Side-chain swaps in a minibinder against a Planctomycetaceae response regulatory domain

Target, a response regulatory domain-containing protein from Planctomycetaceae: MKHVAKENKITIDHKSYATTSESDSPQIGTPVESLQVLLTEDCPDQGRLYLGFLQMAGAEVTLECCGRSAVDVVRKTPKFFDVIVMDFQMPELDGIESTRQLRELGYGGPIIAMTAFGSEELKQSWFQAGCNEYLEKPLKKSELLVAVIHHMKV

Starting minibinder, 90 residues: MSRRLSRRERRRRARREARAIRGALRKLARGAGGQDAALVREIRAQVREIRSPADLRRLARAMERAMRRMPRLPPRLLRIAVRFLRAVFR

In silico complex, binder last:
Amino acid sequence: MKHVAKENKITIDHKSYATTSESDSPQIGTPVESLQVLLTEDCPDQGRLYLGFLQMAGAEVTLECCGRSAVDVVRKTPKFFDVIVMDFQMPELDGIESTRQLRELGYGGPIIAMTAFGSEELKQSWFQAGCNEYLEKPLKKSELLVAVIHHMKV
Amino acid sequence: MSRRLSRRERRRRARREARAIRGALRKLARGAGGQDAALVREIRAQVREIRSPADLRRLARAMERAMRRMPRLPPRLLRIAVRFLRAVFR
Repeated sequence: MKHVAKENKITIDHKSYATTSESDSPQIGTPVESLQVLLTEDCPDQGRLYLGFLQMAGAEVTLECCGRSAVDVVRKTPKFFDVIVMDFQMPELDGIESTRQLRELGYGGPIIAMTAFGSEELKQSWFQAGCNEYLEKPLKKSELLVAVIHHMKV
Repeated sequence: MSRRLSRRERRRRARREARAIRGALRKLARGAGGQDAALVREIRAQVREIRSPADLRRLARAMERAMRRMPRLPPRLLRIAVRFLRAVFR
């Protein structure tokens, strides 16, 4: 029950909504004001850094440490996340394959790729998988936040 | 692979960032356009003159003041985008 509160962001392990209907949007009276961002990053220090950048701008951030868990949380809540920020190098399911699976699930929101390794071939693979933006790490705060603004559906 | 950015590469990244900021500001102006002509005018006047974080903060404050005068709340994502712009240079 997100918000619920809305109900309920207070609960850490909140069970994310099971419904997928747009007409079932939450919220009990008051719309969610904060941007809901899924951040996928397996490095704890980088995860804290980018989480901090987004939180300073007022976003509510869900941090997943692997591509599999990111895909799973979107499967359970397909319309919850306004933006996904996706790292490339993660164990088992990398960011490109995670992006492909998110699009196959029908996630239509913006996916912003982050990678430490830049090549034209890798960049093309990201866009073929369905990302909307490709950023090379290390990122400044301004680079991440401006990419989010650029791709938000206003 | 660790590599230091050359001066040419730093300039290219800076130009790309400047273009992205201007694009984001134009998107915000389009989102506001039908609700408050003064807000749209302020955004358009500032877009070409953004040179510093102080300019951006000034724009964000002007947009907030104009939004308070609007007869209806601006769209959620427009309000969020204004907060993100303020955070870019905090």

The site lay mainly along the target's last helix and the neighboring stretches around Leu35 and Ala57. Binder helix 4 set Phe84 into a hydrophobic patch formed by target Leu35, Ala57, Ala59, Leu145, Val148 and Ile149, while binder helix 1 ran along the target from Ser142 to His150. All structures and binding effects here were inferred by computation, and none was observed in an experiment. Each candidate was built on, and compared with, the best design so far, called the reference.

Candidate 1. Leu77 to Lys, in binder helix 4, was expected to help. The leucine had rested against Lys153 and Val154 at the target's C-terminus. The lysine still packed on Val154 and added a hydrogen bond to the backbone of Lys153. A long aliphatic stem with a polar tip probably suited this chain end better than a purely hydrophobic group. Lys77 entered the reference.

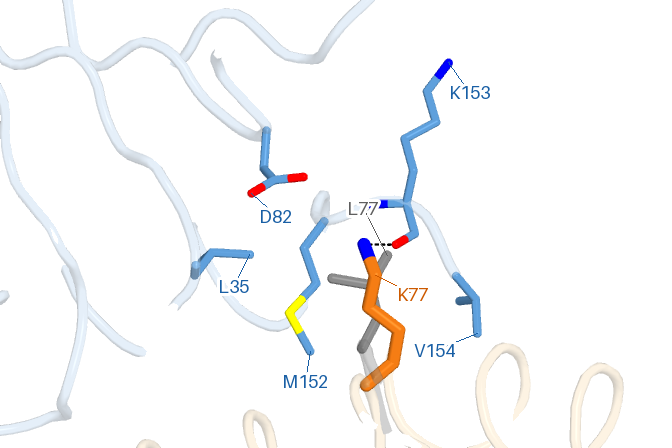
Binder Leu77 to Lys, with the old side chain in gray, the new one in orange, and target residues including Asp82, Lys153 and Val154 in blue. Only one of the repeated predictions is pictured each time, with dashes for its possible hydrogen bonds; the discussion ignores those that don't recur across predictions.

Candidate 2. Arg13 to Tyr, in binder helix 1, gave a predicted loss. The arginine had formed a salt bridge with target Glu143 and a hydrogen bond to the backbone of Glu136. The tyrosine made neither and only grazed Lys140, which suggested that a positive charge was useful here. Arg13 stayed.

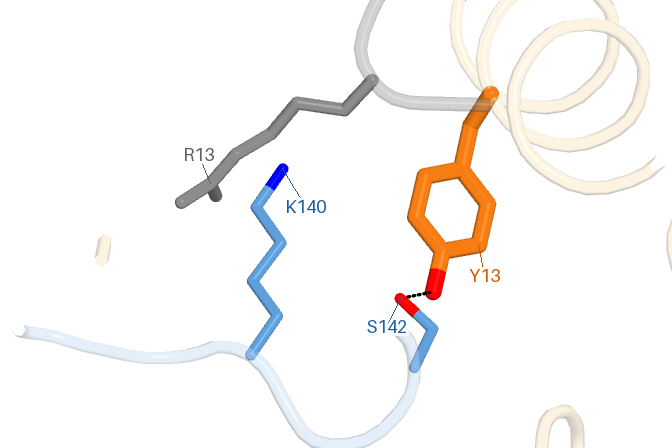
Arg13 to Tyr near target Lys140 and Ser142, with the old binder laid onto the new pose.

Candidate 3. Ile80 to Tyr with Arg83 to Gln, both in helix 4, was computed to be unfavorable. Binder Ile80 had packed on target Leu35 and Met152, whereas Arg83 had only brushed Ala57. The new complex could not be modelled with confidence, so there were no new contacts to compare. A bulky ring may have fitted poorly where the isoleucine sat, but neither swap could be blamed alone. Both were dropped.

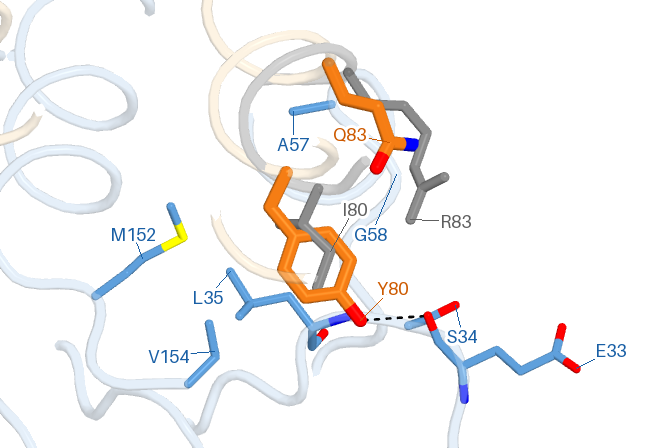
Ile80 to Tyr and Arg83 to Gln, shown with target residues including Leu35, Ala57 and Met152.

Candidate 4. With Lys27 to Asn and Gly31 to Ile in helix 1, the design was expected to be a much stronger binder. The lysine had made only glancing contact with target His150 and Val154. The asparagine packed on His150 and hydrogen-bonded to the backbone of Ile149, His150 and Met152, where the target's last helix ends. Helix ends leave carbonyl groups without their usual partners, and a side-chain amide can serve them well. Ile31 packed on target Met152 and Val154, where the glycine had made no lasting contact. Elsewhere, binder Pro53 reached target Ser142 and binder Lys77 left Val154. The credit could not be divided, and both swaps joined the reference.

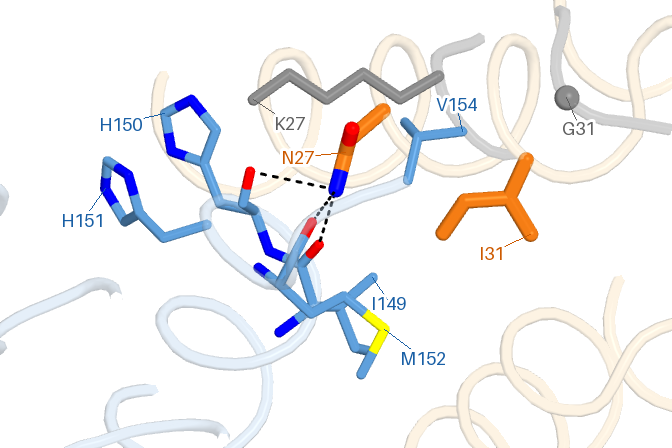
Lys27 to Asn and Gly31 to Ile beside target Ile149, His150, Met152 and Val154.

Candidate 5. Arg13 to Glu in helix 1, together with Glu42 to Lys in helix 2, was expected to hurt badly. Binder position 13 traded its salt bridge with target Glu143 for one with Lys140, while position 42 had no consistent target contact in either form. Binder Lys77 and Ala81 gained packing on target Met152, and Pro53 lost Ser142. The replacement salt bridge was apparently not enough, though the contacts did not explain the size of the loss. The reference was unchanged.

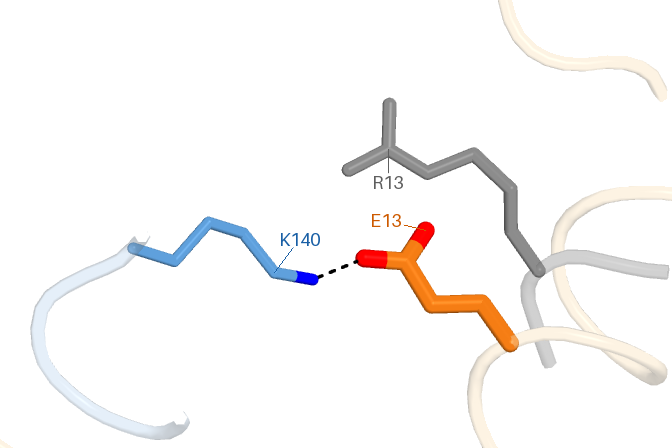
Arg13 to Glu beside target Lys140, with the old binder superimposed on the new pose.

Candidate 6. Arg26 to Thr, in helix 1, was computed to be about neutral. Neither side chain held a contact with the target, so the interface seemed indifferent to this swap even though its neighbor, binder Asn27, was closely engaged. Arg26 was retained.

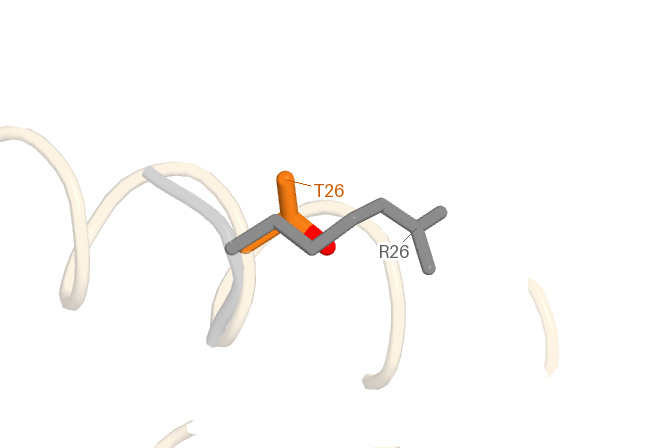
Arg26 to Thr, with no target residue near enough to be drawn.

Candidate 7. Arg76 to Asp in helix 4 and Arg90 to Ile at the binder's C-terminus produced a large predicted loss. Arg76 had hydrogen-bonded to the backbone of target Val32 and Ser34 and formed a salt bridge with Asp82. The short, acidic aspartate could do none of this and scarcely reached Val32. Ile90 lost the backbone hydrogen bond to target Lys141, and the salt bridge from binder Arg79 to target Glu33 also disappeared. New packing of binder Ile80 on target Ser34 and of Phe84 on Leu54 did not compensate. Dismantling the polar network was a plausible cause, although the swaps were not separated. Neither was kept.

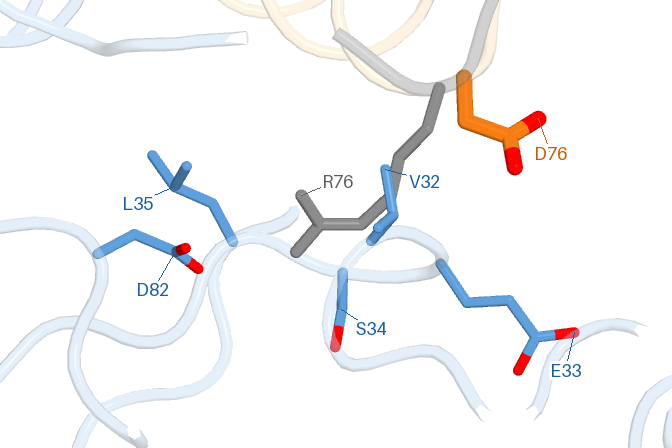
Arg76 to Asp among target Val32, Glu33, Ser34 and Asp82.

Candidate 8. Arg13 to Glu, this time alone, was computed to be unfavorable. The glutamate again paired with target Lys140, but it sat close to the like charge of Glu143, the arginine's former partner. Binder Glu17 also lost its hydrogen bond to target Ser142. As with tyrosine, giving up the Glu143 salt bridge appeared costly. The loss was smaller than in candidate 5, hinting that Glu42 to Lys had contributed there despite its lack of contacts. The reference kept Arg13.

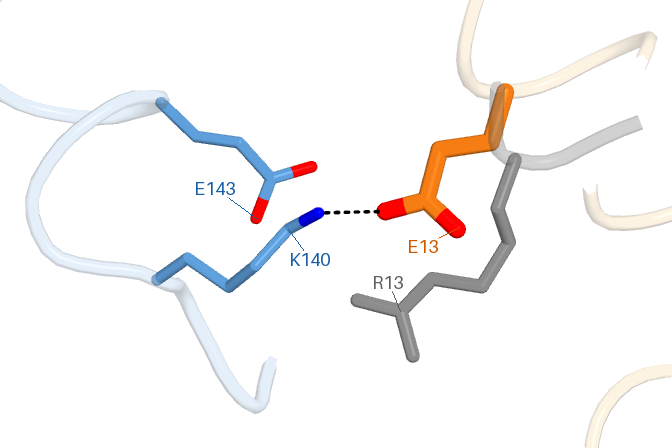
Arg13 to Glu with target Lys140 and Glu143, the old binder overlaid on the new pose.

Candidate 9. Glu17 to Lys in helix 1, combined with Lys77 to Arg in helix 4, was expected to make a far weaker binder. Glu17 had formed a salt bridge with target Lys140 and a hydrogen bond to Ser142, whereas the lysine merely skimmed Ser142. Arg77 paired with target Asp82 in place of the backbone bond to Lys153. Binder Arg13 lost Glu143 and ended up near the positive Lys140, and binder Arg90 lost its bond to target Lys141. The charge reversal may have unsettled the pairing around Lys140, but a role for Arg77 could not be excluded. Both swaps were discarded.

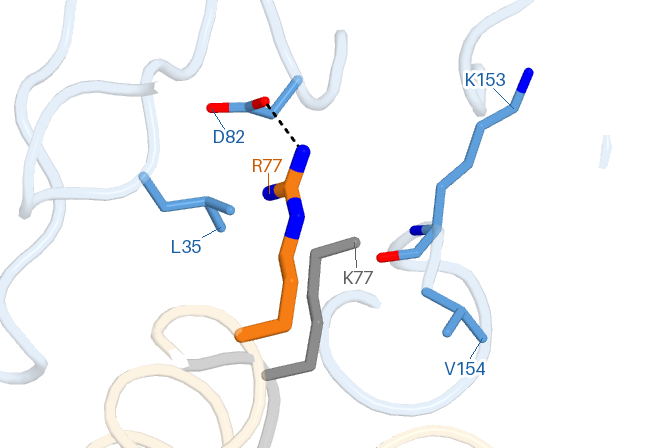
Lys77 to Arg, shown with target Leu35, Asp82, Lys153 and Val154.

Candidate 10. Asn27 to Leu in helix 1 and Arg68 to Lys in helix 3 were computed to be strongly unfavorable together. Leucine resembles asparagine in size and still packed on target His150, but its side chain cannot form hydrogen bonds, and those to the target backbone vanished. Binder Ile31 also lost target Met152, and Leu85 lost Ile149. Position 68 stayed clear of the target throughout, so the missing amide was the likelier cause. The reference stood.

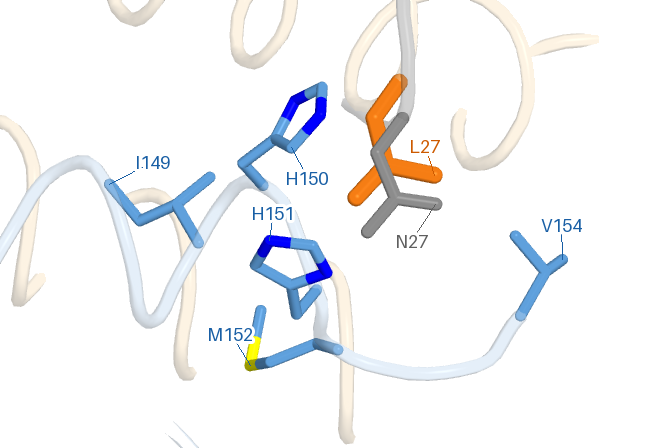
Asn27 to Leu next to target Ile149, His150 and Met152.

Candidate 11. For Glu17 to Phe, in helix 1, the predicted loss was large. The ring packed on target Ser142, Glu143 and Val146, but gave up the salt bridge with Lys140 and the hydrogen bond to Ser142. Farther along the helix, binder Ala20 gained contact with target His150, while Ala24 and Asn27 lost their packing on it and Asn27 lost its bond to Ile149. This suggested that the helix had shifted, and that hydrophobic bulk was a poor substitute for the acid. Glu17 remained.

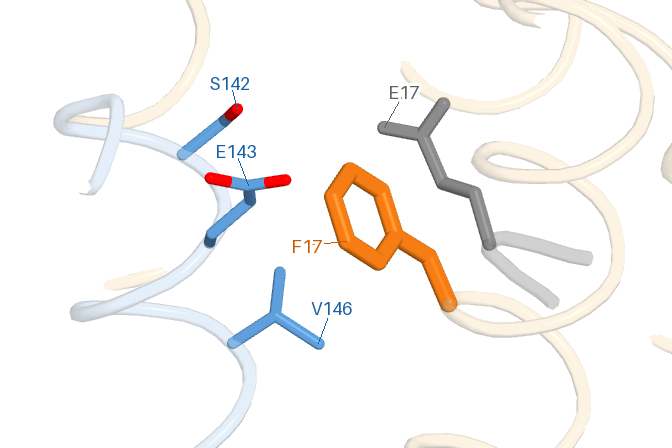
Glu17 to Phe against target Ser142, Glu143 and Val146, with the old binder laid onto the new pose.

Candidate 12. Arg76 to Tyr with Phe84 to Ile, both in helix 4, was expected to hurt. The tyrosine leaned on target Glu33 but lacked the arginine's bonds to Val32, Ser34 and Asp82. The smaller Ile84 kept target Ala57, Leu145 and Ile149 while losing Leu35, Ala59 and Val148, so it seemed to fill only part of the hydrophobic patch. Either swap could have accounted for the result, and neither was carried forward.

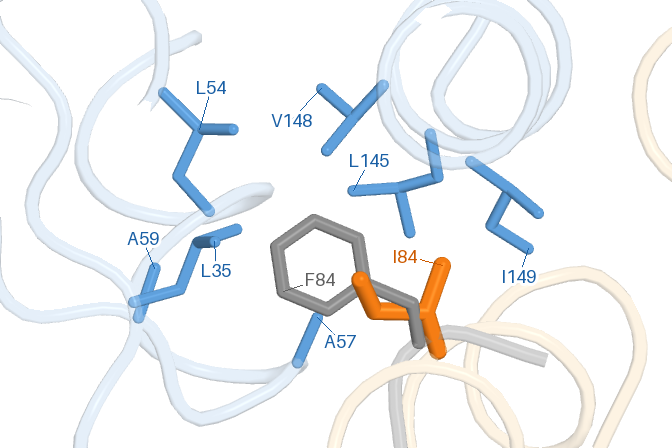
Phe84 to Ile among target Leu35, Ala57, Ala59, Leu145, Val148 and Ile149.

Candidate 13. Asn27 to Ile in helix 1 and Arg83 to Trp in helix 4 gave a design expected to be a much weaker binder. No reliable placement on the target emerged, leaving the new contacts unknown. Like leucine, isoleucine had no amide to offer the end of the target helix. Tryptophan also added bulk where the arginine had only brushed target Glu33 and Ala57, so the cause remained uncertain. Both swaps were set aside.

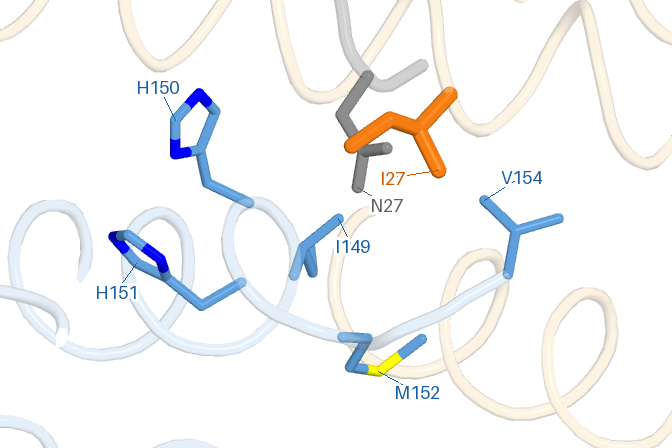
Asn27 to Ile, shown with target Ile149, His150, Met152 and Val154.

Candidate 14. Gly23 to Ala in helix 1 and Arg58 to Glu in helix 3 brought a predicted gain. The alanine's methyl group packed on target His150, which the glycine had hardly reached, and alanine also tends to stabilize helices. Binder Ala24 gained contact with target Val146, and Lys77 both packed on Val154 and hydrogen-bonded to its backbone. Position 58 had no persistent target contact before or after. Ala23 offered the more direct explanation, though it was not tested alone. Both swaps passed into the reference.

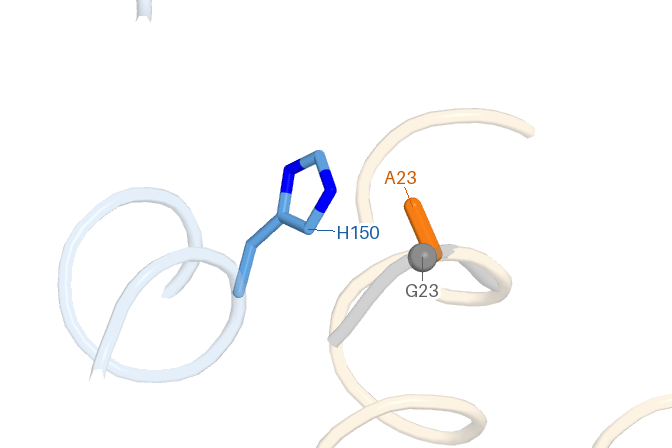
Gly23 to Ala beside target His150.

Candidate 15. Ile31 to Met, in helix 1, was expected neither to help nor to hurt appreciably. The methionine kept the packing on target Met152 but not on Val154, and binder Ala81 lost contact with Met152. The position appeared to tolerate a different hydrophobic shape. Ile31 stayed in the reference.

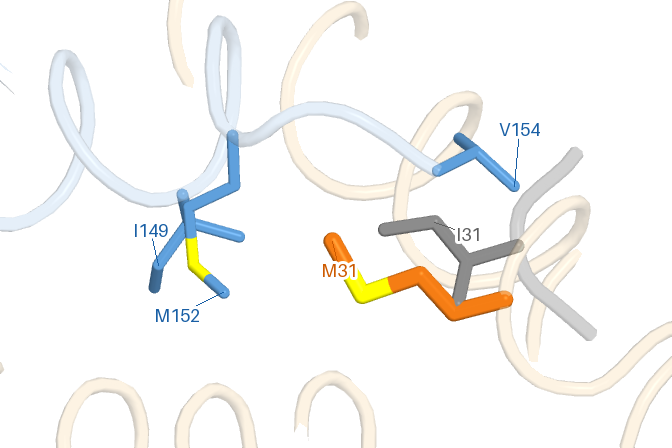
Ile31 to Met near target Ile149, Met152 and Val154.

Candidate 16. Arg83 to Lys, in helix 4, showed no clear predicted gain or loss. The arginine had lightly touched target Ala57 and Gly58, and the lysine grazed only Ala57. Binder Ala81 again lost target Met152. Preserving the charge at this marginal position seemed to matter more than nothing about its exact shape, so far as this one swap could show. Arg83 was retained.

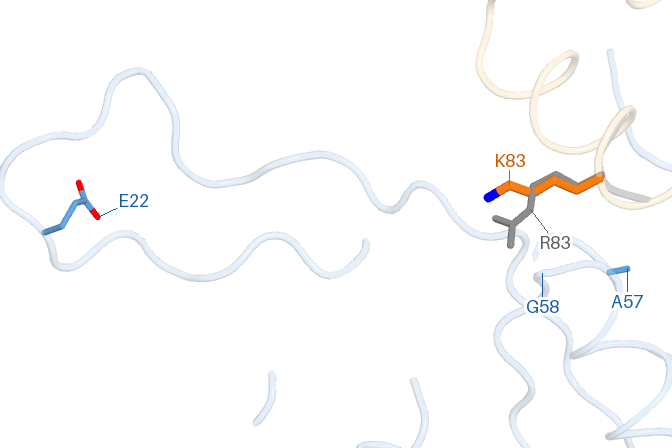
Arg83 to Lys with target Glu22, Ala57 and Gly58.

The best design overall was candidate 14, which carried Gly23 to Ala, Lys27 to Asn, Gly31 to Ile, Arg58 to Glu and Leu77 to Lys. It was expected to be a far stronger binder than the starting design, and its interface was modelled with confidence.

Final sequence: MSRRLSRRERRRRARREARAIRAALRNLARIAGGQDAALVREIRAQVREIRSPADLRELARAMERAMRRMPRLPPRKLRIAVRFLRAVFR

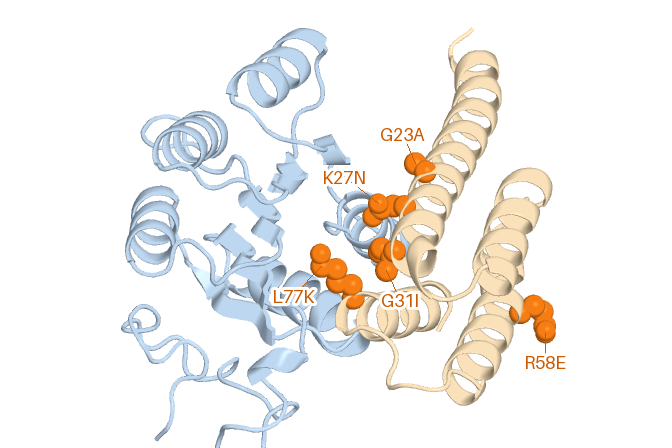
The whole final complex, with the target in pale blue, the binder in pale orange, and side chains that differ from the start as orange spheres.

The predictions favored a hydrophobic center on binder helix 4, with a large ring at position 84 covering the target patch around Leu35, Leu145 and Ile149, flanked by aliphatic Ile80, Leu85 and Val88. At the target's C-terminal end, they favored a small side chain at binder position 23 against His150, an amide at 27 for the backbone, isoleucine or methionine at 31 against Met152, and lysine at 77 for Lys153 and Val154.

At the edges, they favored matched charges: binder Arg76 for target Asp82 and the backbone near Val32, and binder Glu17 for target Lys140. Arginine was also preferred to tyrosine or glutamate at binder position 13, although its salt bridge to Glu143 was not among the final model's contacts. The swaps to avoid were charge reversals at 13, 17 or 76, hydrophobic replacements at 17 or 27, a smaller residue at 84, and aromatic bulk at 76, 80 or 83. Only the warnings about position 13 and Phe17 rested on single swaps, and the others came from pairs.